# Fitting a minibinder to a DUF2141 domain

We start with an 88-residue, largely helical minibinder resting against a DUF2141 domain-containing protein from Prevotellaceae.

The target: MKKIMLSATLLMLFSCATFAQNLEITISGIRNSKGKILLMIESDNLKTPNKYMSEITGKSCNFVLNNIQEGTYKISAFHDENGNYEIDKDEKGIPTEGFILKTIKINKTDLVSKKDTKIDTKLFYPKTAE

The starting binder: QNFFGGGFGSYKEKYKQLLKGMSKDKQEKLKKLSKDELKEMDDMEVFILVIYLVMNDFDVKKTAEQFKKQISKEKSKYADKILEELGQ

Predicted structure:
Amino acid sequence: MKKIMLSATLLMLFSCATFAQNLEITISGIRNSKGKILLMIESDNLKTPNKYMSEITGKSCNFVLNNIQEGTYKISAFHDENGNYEIDKDEKGIPTEGFILKTIKINKTDLVSKKDTKIDTKLFYPKTAE
Amino acid sequence: QNFFGGGFGSYKEKYKQLLKGMSKDKQEKLKKLSKDELKEMDDMEVFILVIYLVMNDFDVKKTAEQFKKQISKEKSKYADKILEELGQ
């Protein structure tokens, strides 16, 4: 009985050792607690953009994406201060809310190493808060 | 629900919109910029630079002051080269 249970536990540990690589995205520089942070990820590997949302509890927030495959990923996020789910722009097309763009490439060597990809980025607000 | 409606996820289109707000001579100056300096900048940094140029009506000195606050200290020398070329 003990040997059989130890073997089952060992098999479960081996199965856990074959986990997928994660992409961790930290967005900092959140200027106020209004609204939410909205994030979108695009890639040729994705039929439709993946969309994420975070409540604001501080000056940063975190997103974790599992099962990342090799490829090029375009990460877009913005601080939706008024909650309309769109990035507001002025008459020249300049965003009036904080945003960030990041393009990353996940290579085969990144996946073989089984290291999580960590992205630290800061919101850019084109215009000062009033 | 449309997070990035109007093509915000495609920054090439937003970049073109900002360029069209400039005079023809300013657009030509941007097209002549050396790729060597620009390739040290990521797409976000280039977009921030263009945003400041549009906001400041191509005032290179004011743009440099604002842009250098948004980039790493190591990249300031490439920013100086780019902005010097634009001020010519």

The binder's third helix lies across a hydrophobic stretch of the target that includes Ile94, Phe99, Leu101, Phe124 and Pro126. Its first helix adds contacts, and its N-terminal loop reaches the target's strands around Leu38 and Phe78.

All structures and binding verdicts here come from computation, not experiment. We compare each mutant with the reference, the best design so far. Mutated residues are always the binder's, and those they touch are the target's.

## 1. Positions 44 and 70

We put serine in place of Met44, which packs against Phe99, Ile100, Leu101 and Phe124, and glutamate in place of Gln70, which touches Phe124. The mutant ranks worse. Glu70 keeps its contact, but Ser44 reaches only Leu101. Lost hydrophobic packing is the likely cost, though the new charge may contribute.

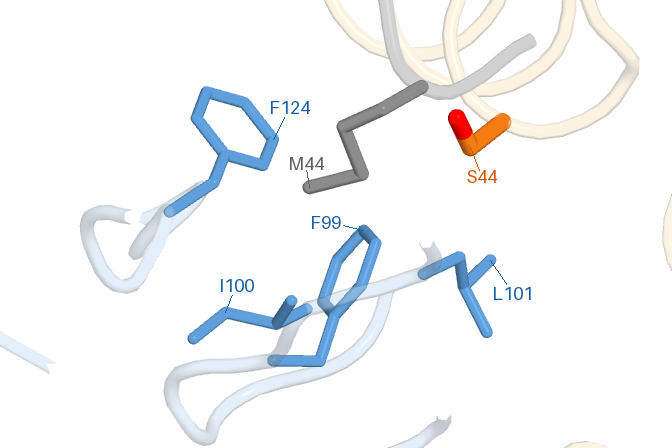
Serine (orange) in place of Met44 (gray), with the target's Phe99, Ile100, Leu101 and Phe124 in blue. Each close-up shows one of several predicted models, with close polar atoms joined by dashes; the discussion ignores those that don't recur across predictions.

## 2. Positions 8 and 47

Next comes tryptophan in place of Phe8, which has no steady contact, and isoleucine in place of Phe47, which lies on Phe99 and Leu101. This pair ranks better and becomes the reference. Trp8 covers Phe99 and Leu101, Ile47 keeps Phe99, and the binder's Ile51 gains Ile94. Perhaps a smaller residue at 47 lets the loop share this patch.

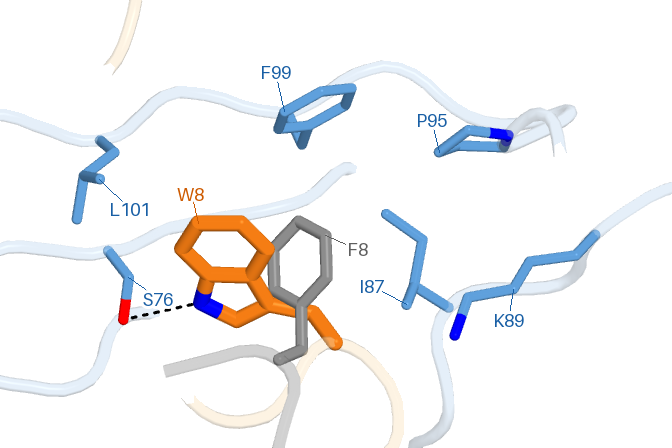
Tryptophan in place of Phe8, near the target's Phe99 and Leu101.

## 3. Positions 1 and 51

Here we have methionine in place of Gln1, which lacks a steady partner, and alanine in place of Ile51, which touches Ile94, Phe99, Phe124 and Pro126. The ranking is far worse. Met1 grazes Met40, while Ala51 retains only Phe124. A methyl group probably leaves this hydrophobic hollow underfilled.

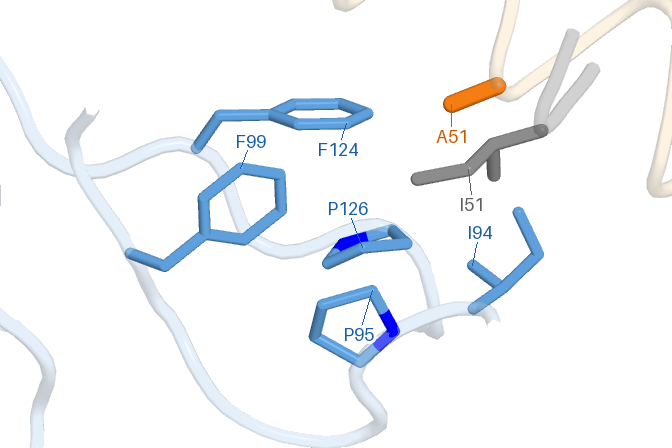
Alanine in place of Ile51, among the target's Ile94, Phe99, Phe124 and Pro126.

## 4. Positions 8 and 17

Now take phenylalanine in place of Trp8, which covers Phe99 and Leu101, and asparagine in place of Gln17, which has no lasting contact. The ranking hardly moves, so the reference stays. Phe8 holds the same partners and adds Ile87, while Asn17 stays free. Either ring seems to serve, hinting that Ile47 mattered in the earlier gain.

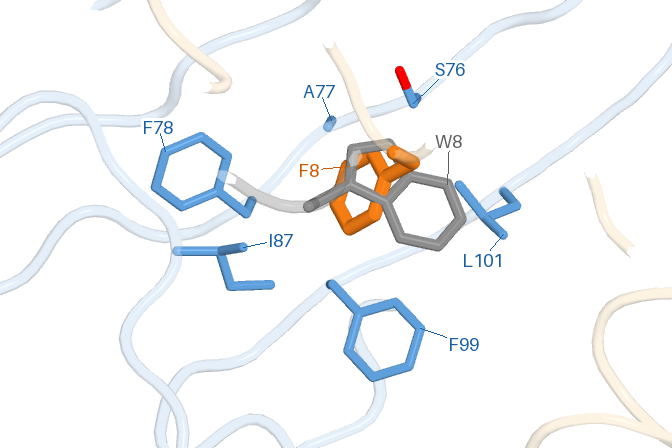
Phenylalanine in place of Trp8, near the target's Ile87, Phe99 and Leu101.

## 5. Positions 4 and 7

This mutant has leucine in place of Phe4, which sits on Leu38, Ser76, Ala77 and Phe78, and proline in place of Gly7, which has no steady contact. It ranks about level. Leu4 settles on Leu39, Met40 and Phe78, and Pro7 brushes Lys89. Apparently this patch doesn't require a ring at position 4.

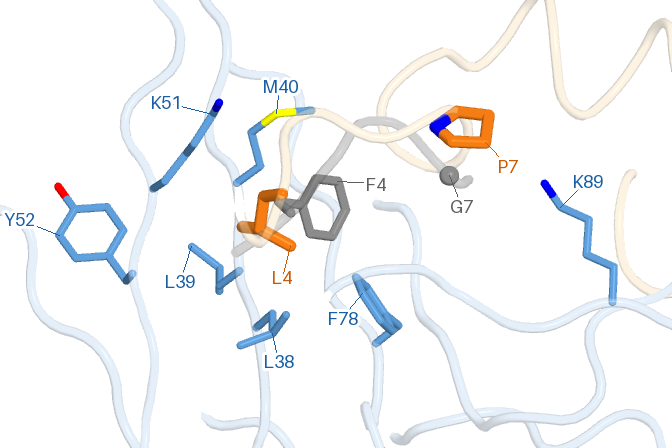
Leucine in place of Phe4 and proline in place of Gly7, with the target's Met40, Phe78 and Lys89.

## 6. Positions 48 and 51

We try leucine in place of Ile48, which rests on Phe124, and methionine in place of Ile51, in the hollow between Ile94, Phe99, Phe124 and Pro126. The result ranks far worse. Leu48 still meets Phe124, and Met51 loses only Phe99. Both remain hydrophobic, so shape probably matters, although we cannot separate their effects.

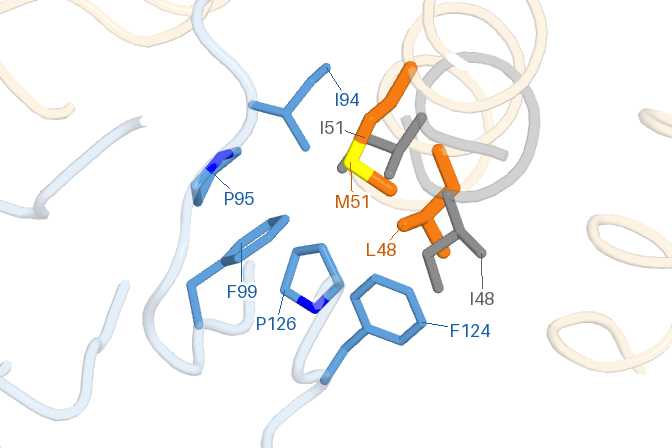
Leucine in place of Ile48 and methionine in place of Ile51, near the target's Phe99 and Phe124.

## 7. Positions 2 and 4

Consider glutamine in place of Asn2, which skims Lys51 and Tyr85, and tyrosine in place of Phe4, on the patch by Leu38 and Phe78. We see no real change in rank. Gln2 loses touch, while Tyr4 packs on Leu38, Met40, Lys51 and Phe78 and makes a backbone hydrogen bond with Lys51. An exposed bond may gain little over bonding to water.

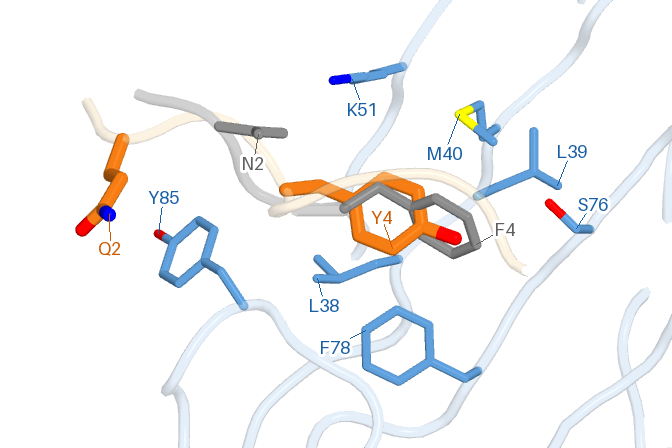
Glutamine in place of Asn2 and tyrosine in place of Phe4, near the target's Leu38, Lys51 and Phe78.

## 8. Positions 17 and 48

Now it is arginine in place of Gln17, clear of the target, and serine in place of Ile48, against Phe124. This mutant ranks far worse. Arg17 finds no partner and Ser48 still touches Phe124, but the binder's Phe3 loses Lys51 and its Phe4 loses Phe78. Small, polar serine is probably a poor cover for an aromatic ring.

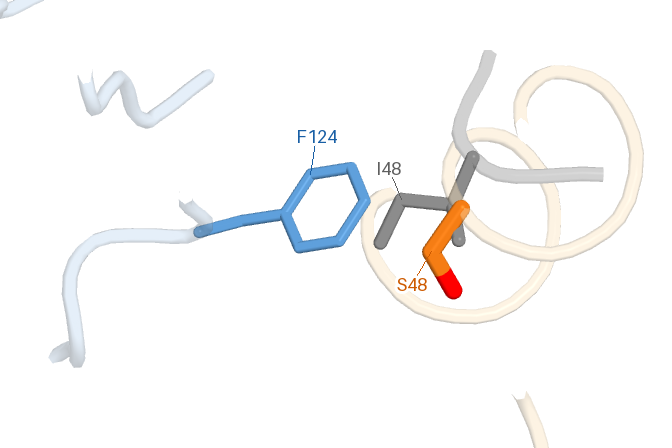
Serine in place of Ile48, beside the target's Phe124.

## 9. Positions 1 and 17

We put phenylalanine in place of Gln1 and histidine in place of Gln17; neither glutamine has a steady contact. The two designs rank about alike. The pose shifts, with Phe1 on Leu38, Leu39, Met40, Lys51 and Phe78, and His17 hydrogen bonding to the Gly93 backbone. Losses may offset these gains, since the binder's Phe4 leaves Phe78 and its Trp8 leaves Leu101.

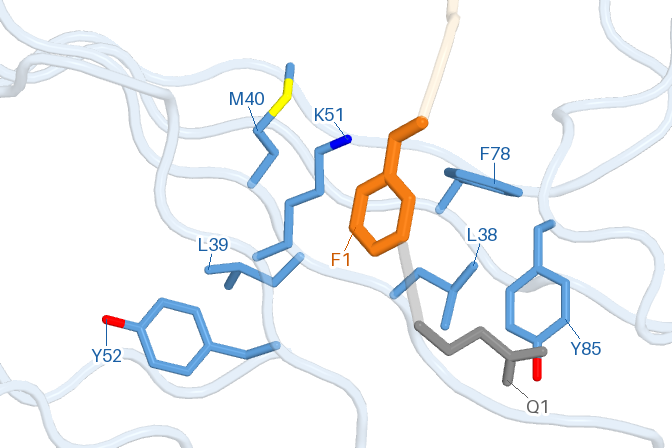
Phenylalanine in place of Gln1, near the target's Leu38, Met40 and Phe78, with the old binder laid onto the new pose.

## 10. Positions 3 and 44

Next is isoleucine in place of Phe3, which contacts Leu38 and Lys51, and phenylalanine in place of Met44, which spans Phe99, Ile100, Leu101 and Phe124. The rank is essentially unchanged. Ile3 makes only glancing contacts, while Phe44 keeps all of methionine's partners. A hydrophobe of similar reach seems acceptable there.

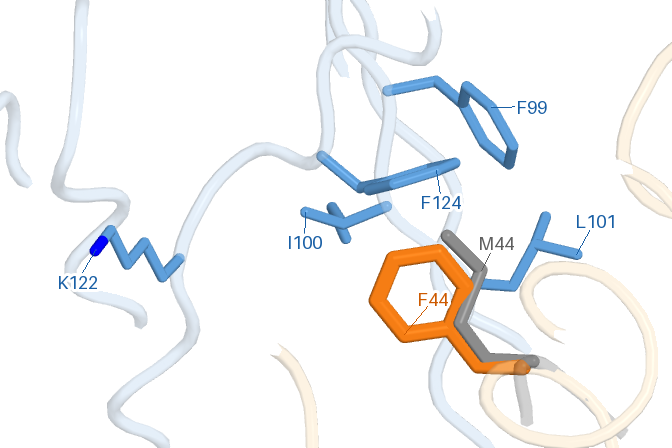
Phenylalanine in place of Met44, against the target's Phe99, Ile100, Leu101 and Phe124.

## 11. Positions 8 and 47

Take phenylalanine in place of Trp8, over Phe99 and Leu101, with glutamate in place of Ile47, on Phe99. It ranks worse. Phe8 loses steady contact, and Glu47 lies against Phe99 and Leu101, though the binder's Asp43 gains a hydrogen bond to Thr103. Since Phe8 was tolerated in mutant 4, suspicion falls on placing a charge against hydrophobic side chains.

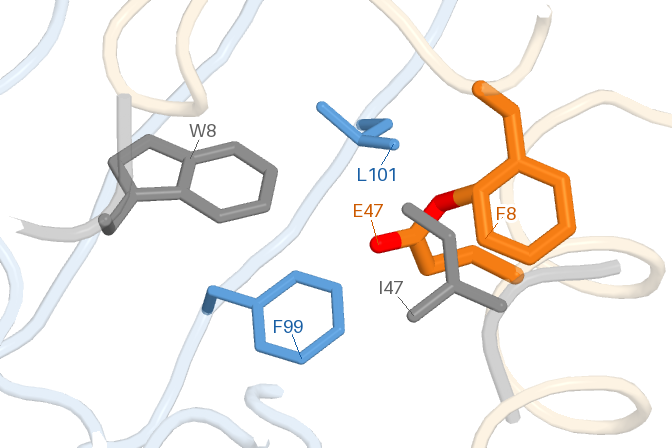
Phenylalanine in place of Trp8 and glutamate in place of Ile47, near the target's Phe99 and Leu101, with the old binder laid onto the new pose.

## 12. Positions 44 and 54

Here we have tryptophan in place of Met44, on the patch from Phe99 to Leu101 plus Phe124, and glutamate in place of Val54, which touches Ile94. Together they rank worse. Trp44 adds Lys102, Glu54 stays on Ile94, and the binder's Ile47 loses Phe99. Crowding by tryptophan or a charge against Ile94 could be responsible.

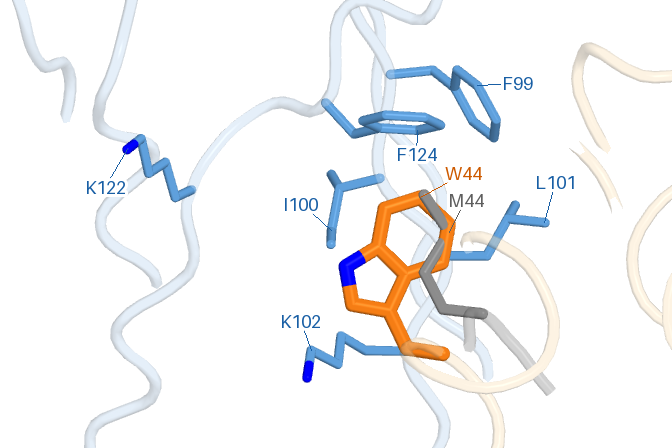
Tryptophan in place of Met44, near the target's Phe99, Leu101, Lys102 and Phe124.

## 13. Positions 48 and 51

We try valine in place of Ile48, on Phe124, and tryptophan in place of Ile51, in the hollow beside Phe99 and Pro126. Far worse is how this one ranks. No reliable pose emerges, so there are no contacts to read. Tryptophan may simply be too large for the hollow.

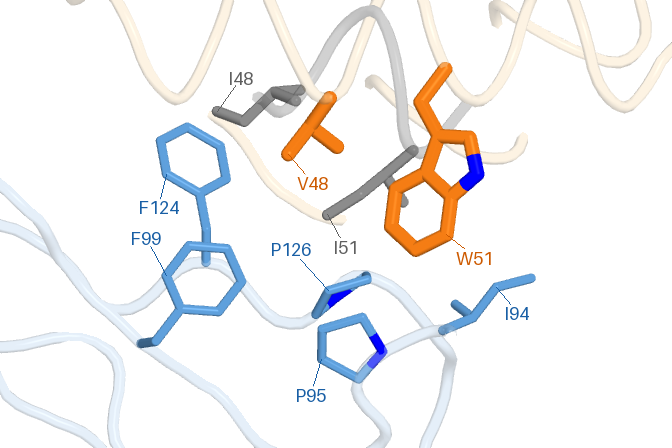
Valine in place of Ile48 and tryptophan in place of Ile51, with the target's Phe99, Phe124 and Pro126.

## 14. Positions 2 and 3

This mutant carries valine in place of Asn2, lightly touching Lys51 and Tyr85, and tryptophan in place of Phe3, on Leu38 and Lys51. It ranks about even with the reference. Val2 skims Tyr85, and Trp3 extends to Tyr52, Met53 and Tyr85. Extra contact at this edge seems to earn little.

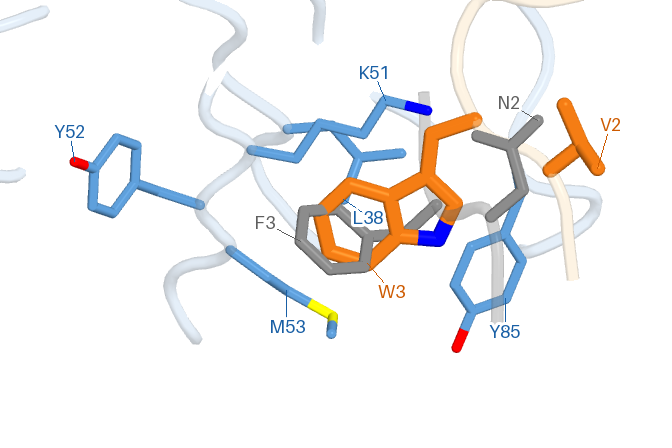
Valine in place of Asn2 and tryptophan in place of Phe3, near the target's Lys51, Tyr52, Met53 and Tyr85.

## 15. Positions 19 and 21

Now we put tyrosine in place of Leu19 and leucine in place of Gly21, neither steadily touching the target. The mutant ranks better and takes over as the reference. Tyr19 stays clear and Leu21 only brushes Lys92, so contacts explain little. Replacing flexible glycine may steady the first helix.

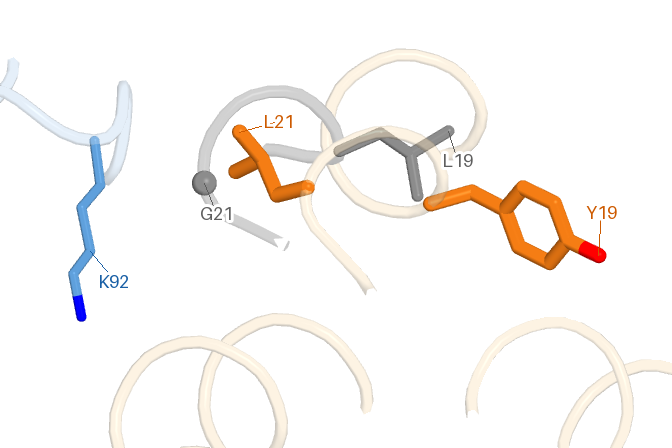
Tyrosine in place of Leu19 and leucine in place of Gly21, with the target's Lys92.

## 16. Positions 17 and 85

Consider asparagine in place of Gln17 and asparagine in place of Glu85, both without steady contacts. The ranking is better, and we keep both mutations. Neither asparagine engages the target, but the binder's Lys14 now meets Ser76 and its Tyr15 meets Leu101. The effect is presumably indirect, perhaps a reseating of the first helix.

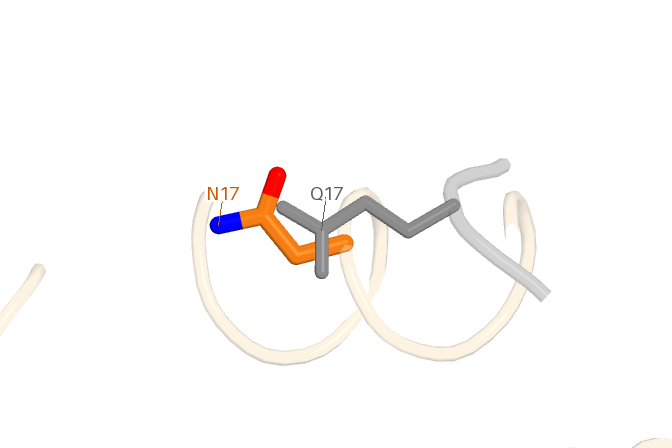
Asparagine in place of Gln17, with no target residue close enough to draw.

## What the target wants

Mutant 16 is the best overall, carrying Trp8, Asn17, Tyr19, Leu21, Ile47 and Asn85. It ranks far better than the start, with a confidently predicted interface.

The final binder: QNFFGGGWGSYKEKYKNLYKLMSKDKQEKLKKLSKDELKEMDDMEVIILVIYLVMNDFDVKKTAEQFKKQISKEKSKYADKILENLGQ

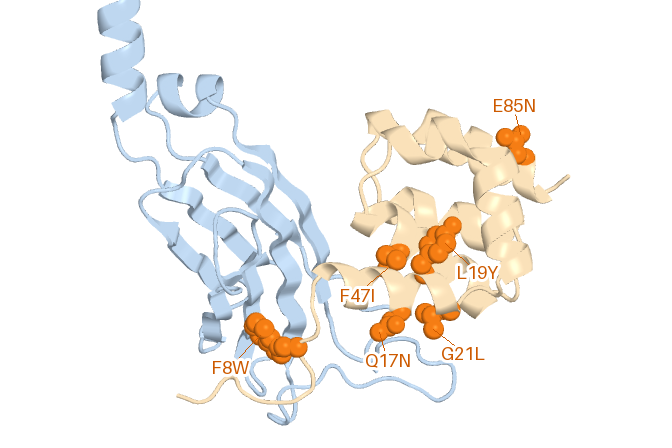
The final complex, with the target pale blue, the binder pale orange and the side chains that differ from the start as orange spheres.

The predictions favor a closely fitted hydrophobic face on the binder's third helix, covering the target's Phe99, Leu101, Phe124 and Pro126. That means isoleucine at binder positions 48 and 51, methionine or phenylalanine at 44, and a compact hydrophobe at 47.

They also favor an aromatic residue at binder position 8, whose tryptophan ends up on the target's Leu38, Met40 and Phe78. Along the first helix, the binder's Tyr11 hydrogen bonds with Glu42 and Thr103, its Lys14 bonds with Ser76, and its Leu18 and Leu21 cover Phe99 and Ile94, respectively. The binder's first few residues are forgiving, but extra contacts there bring no predicted gain.

With the caution that every mutation came with a partner, the predictions argue against serine at binder positions 44 or 48, glutamate at 47, tryptophan at 44 combined with glutamate at 54, and, above all, disturbing Ile48 or Ile51.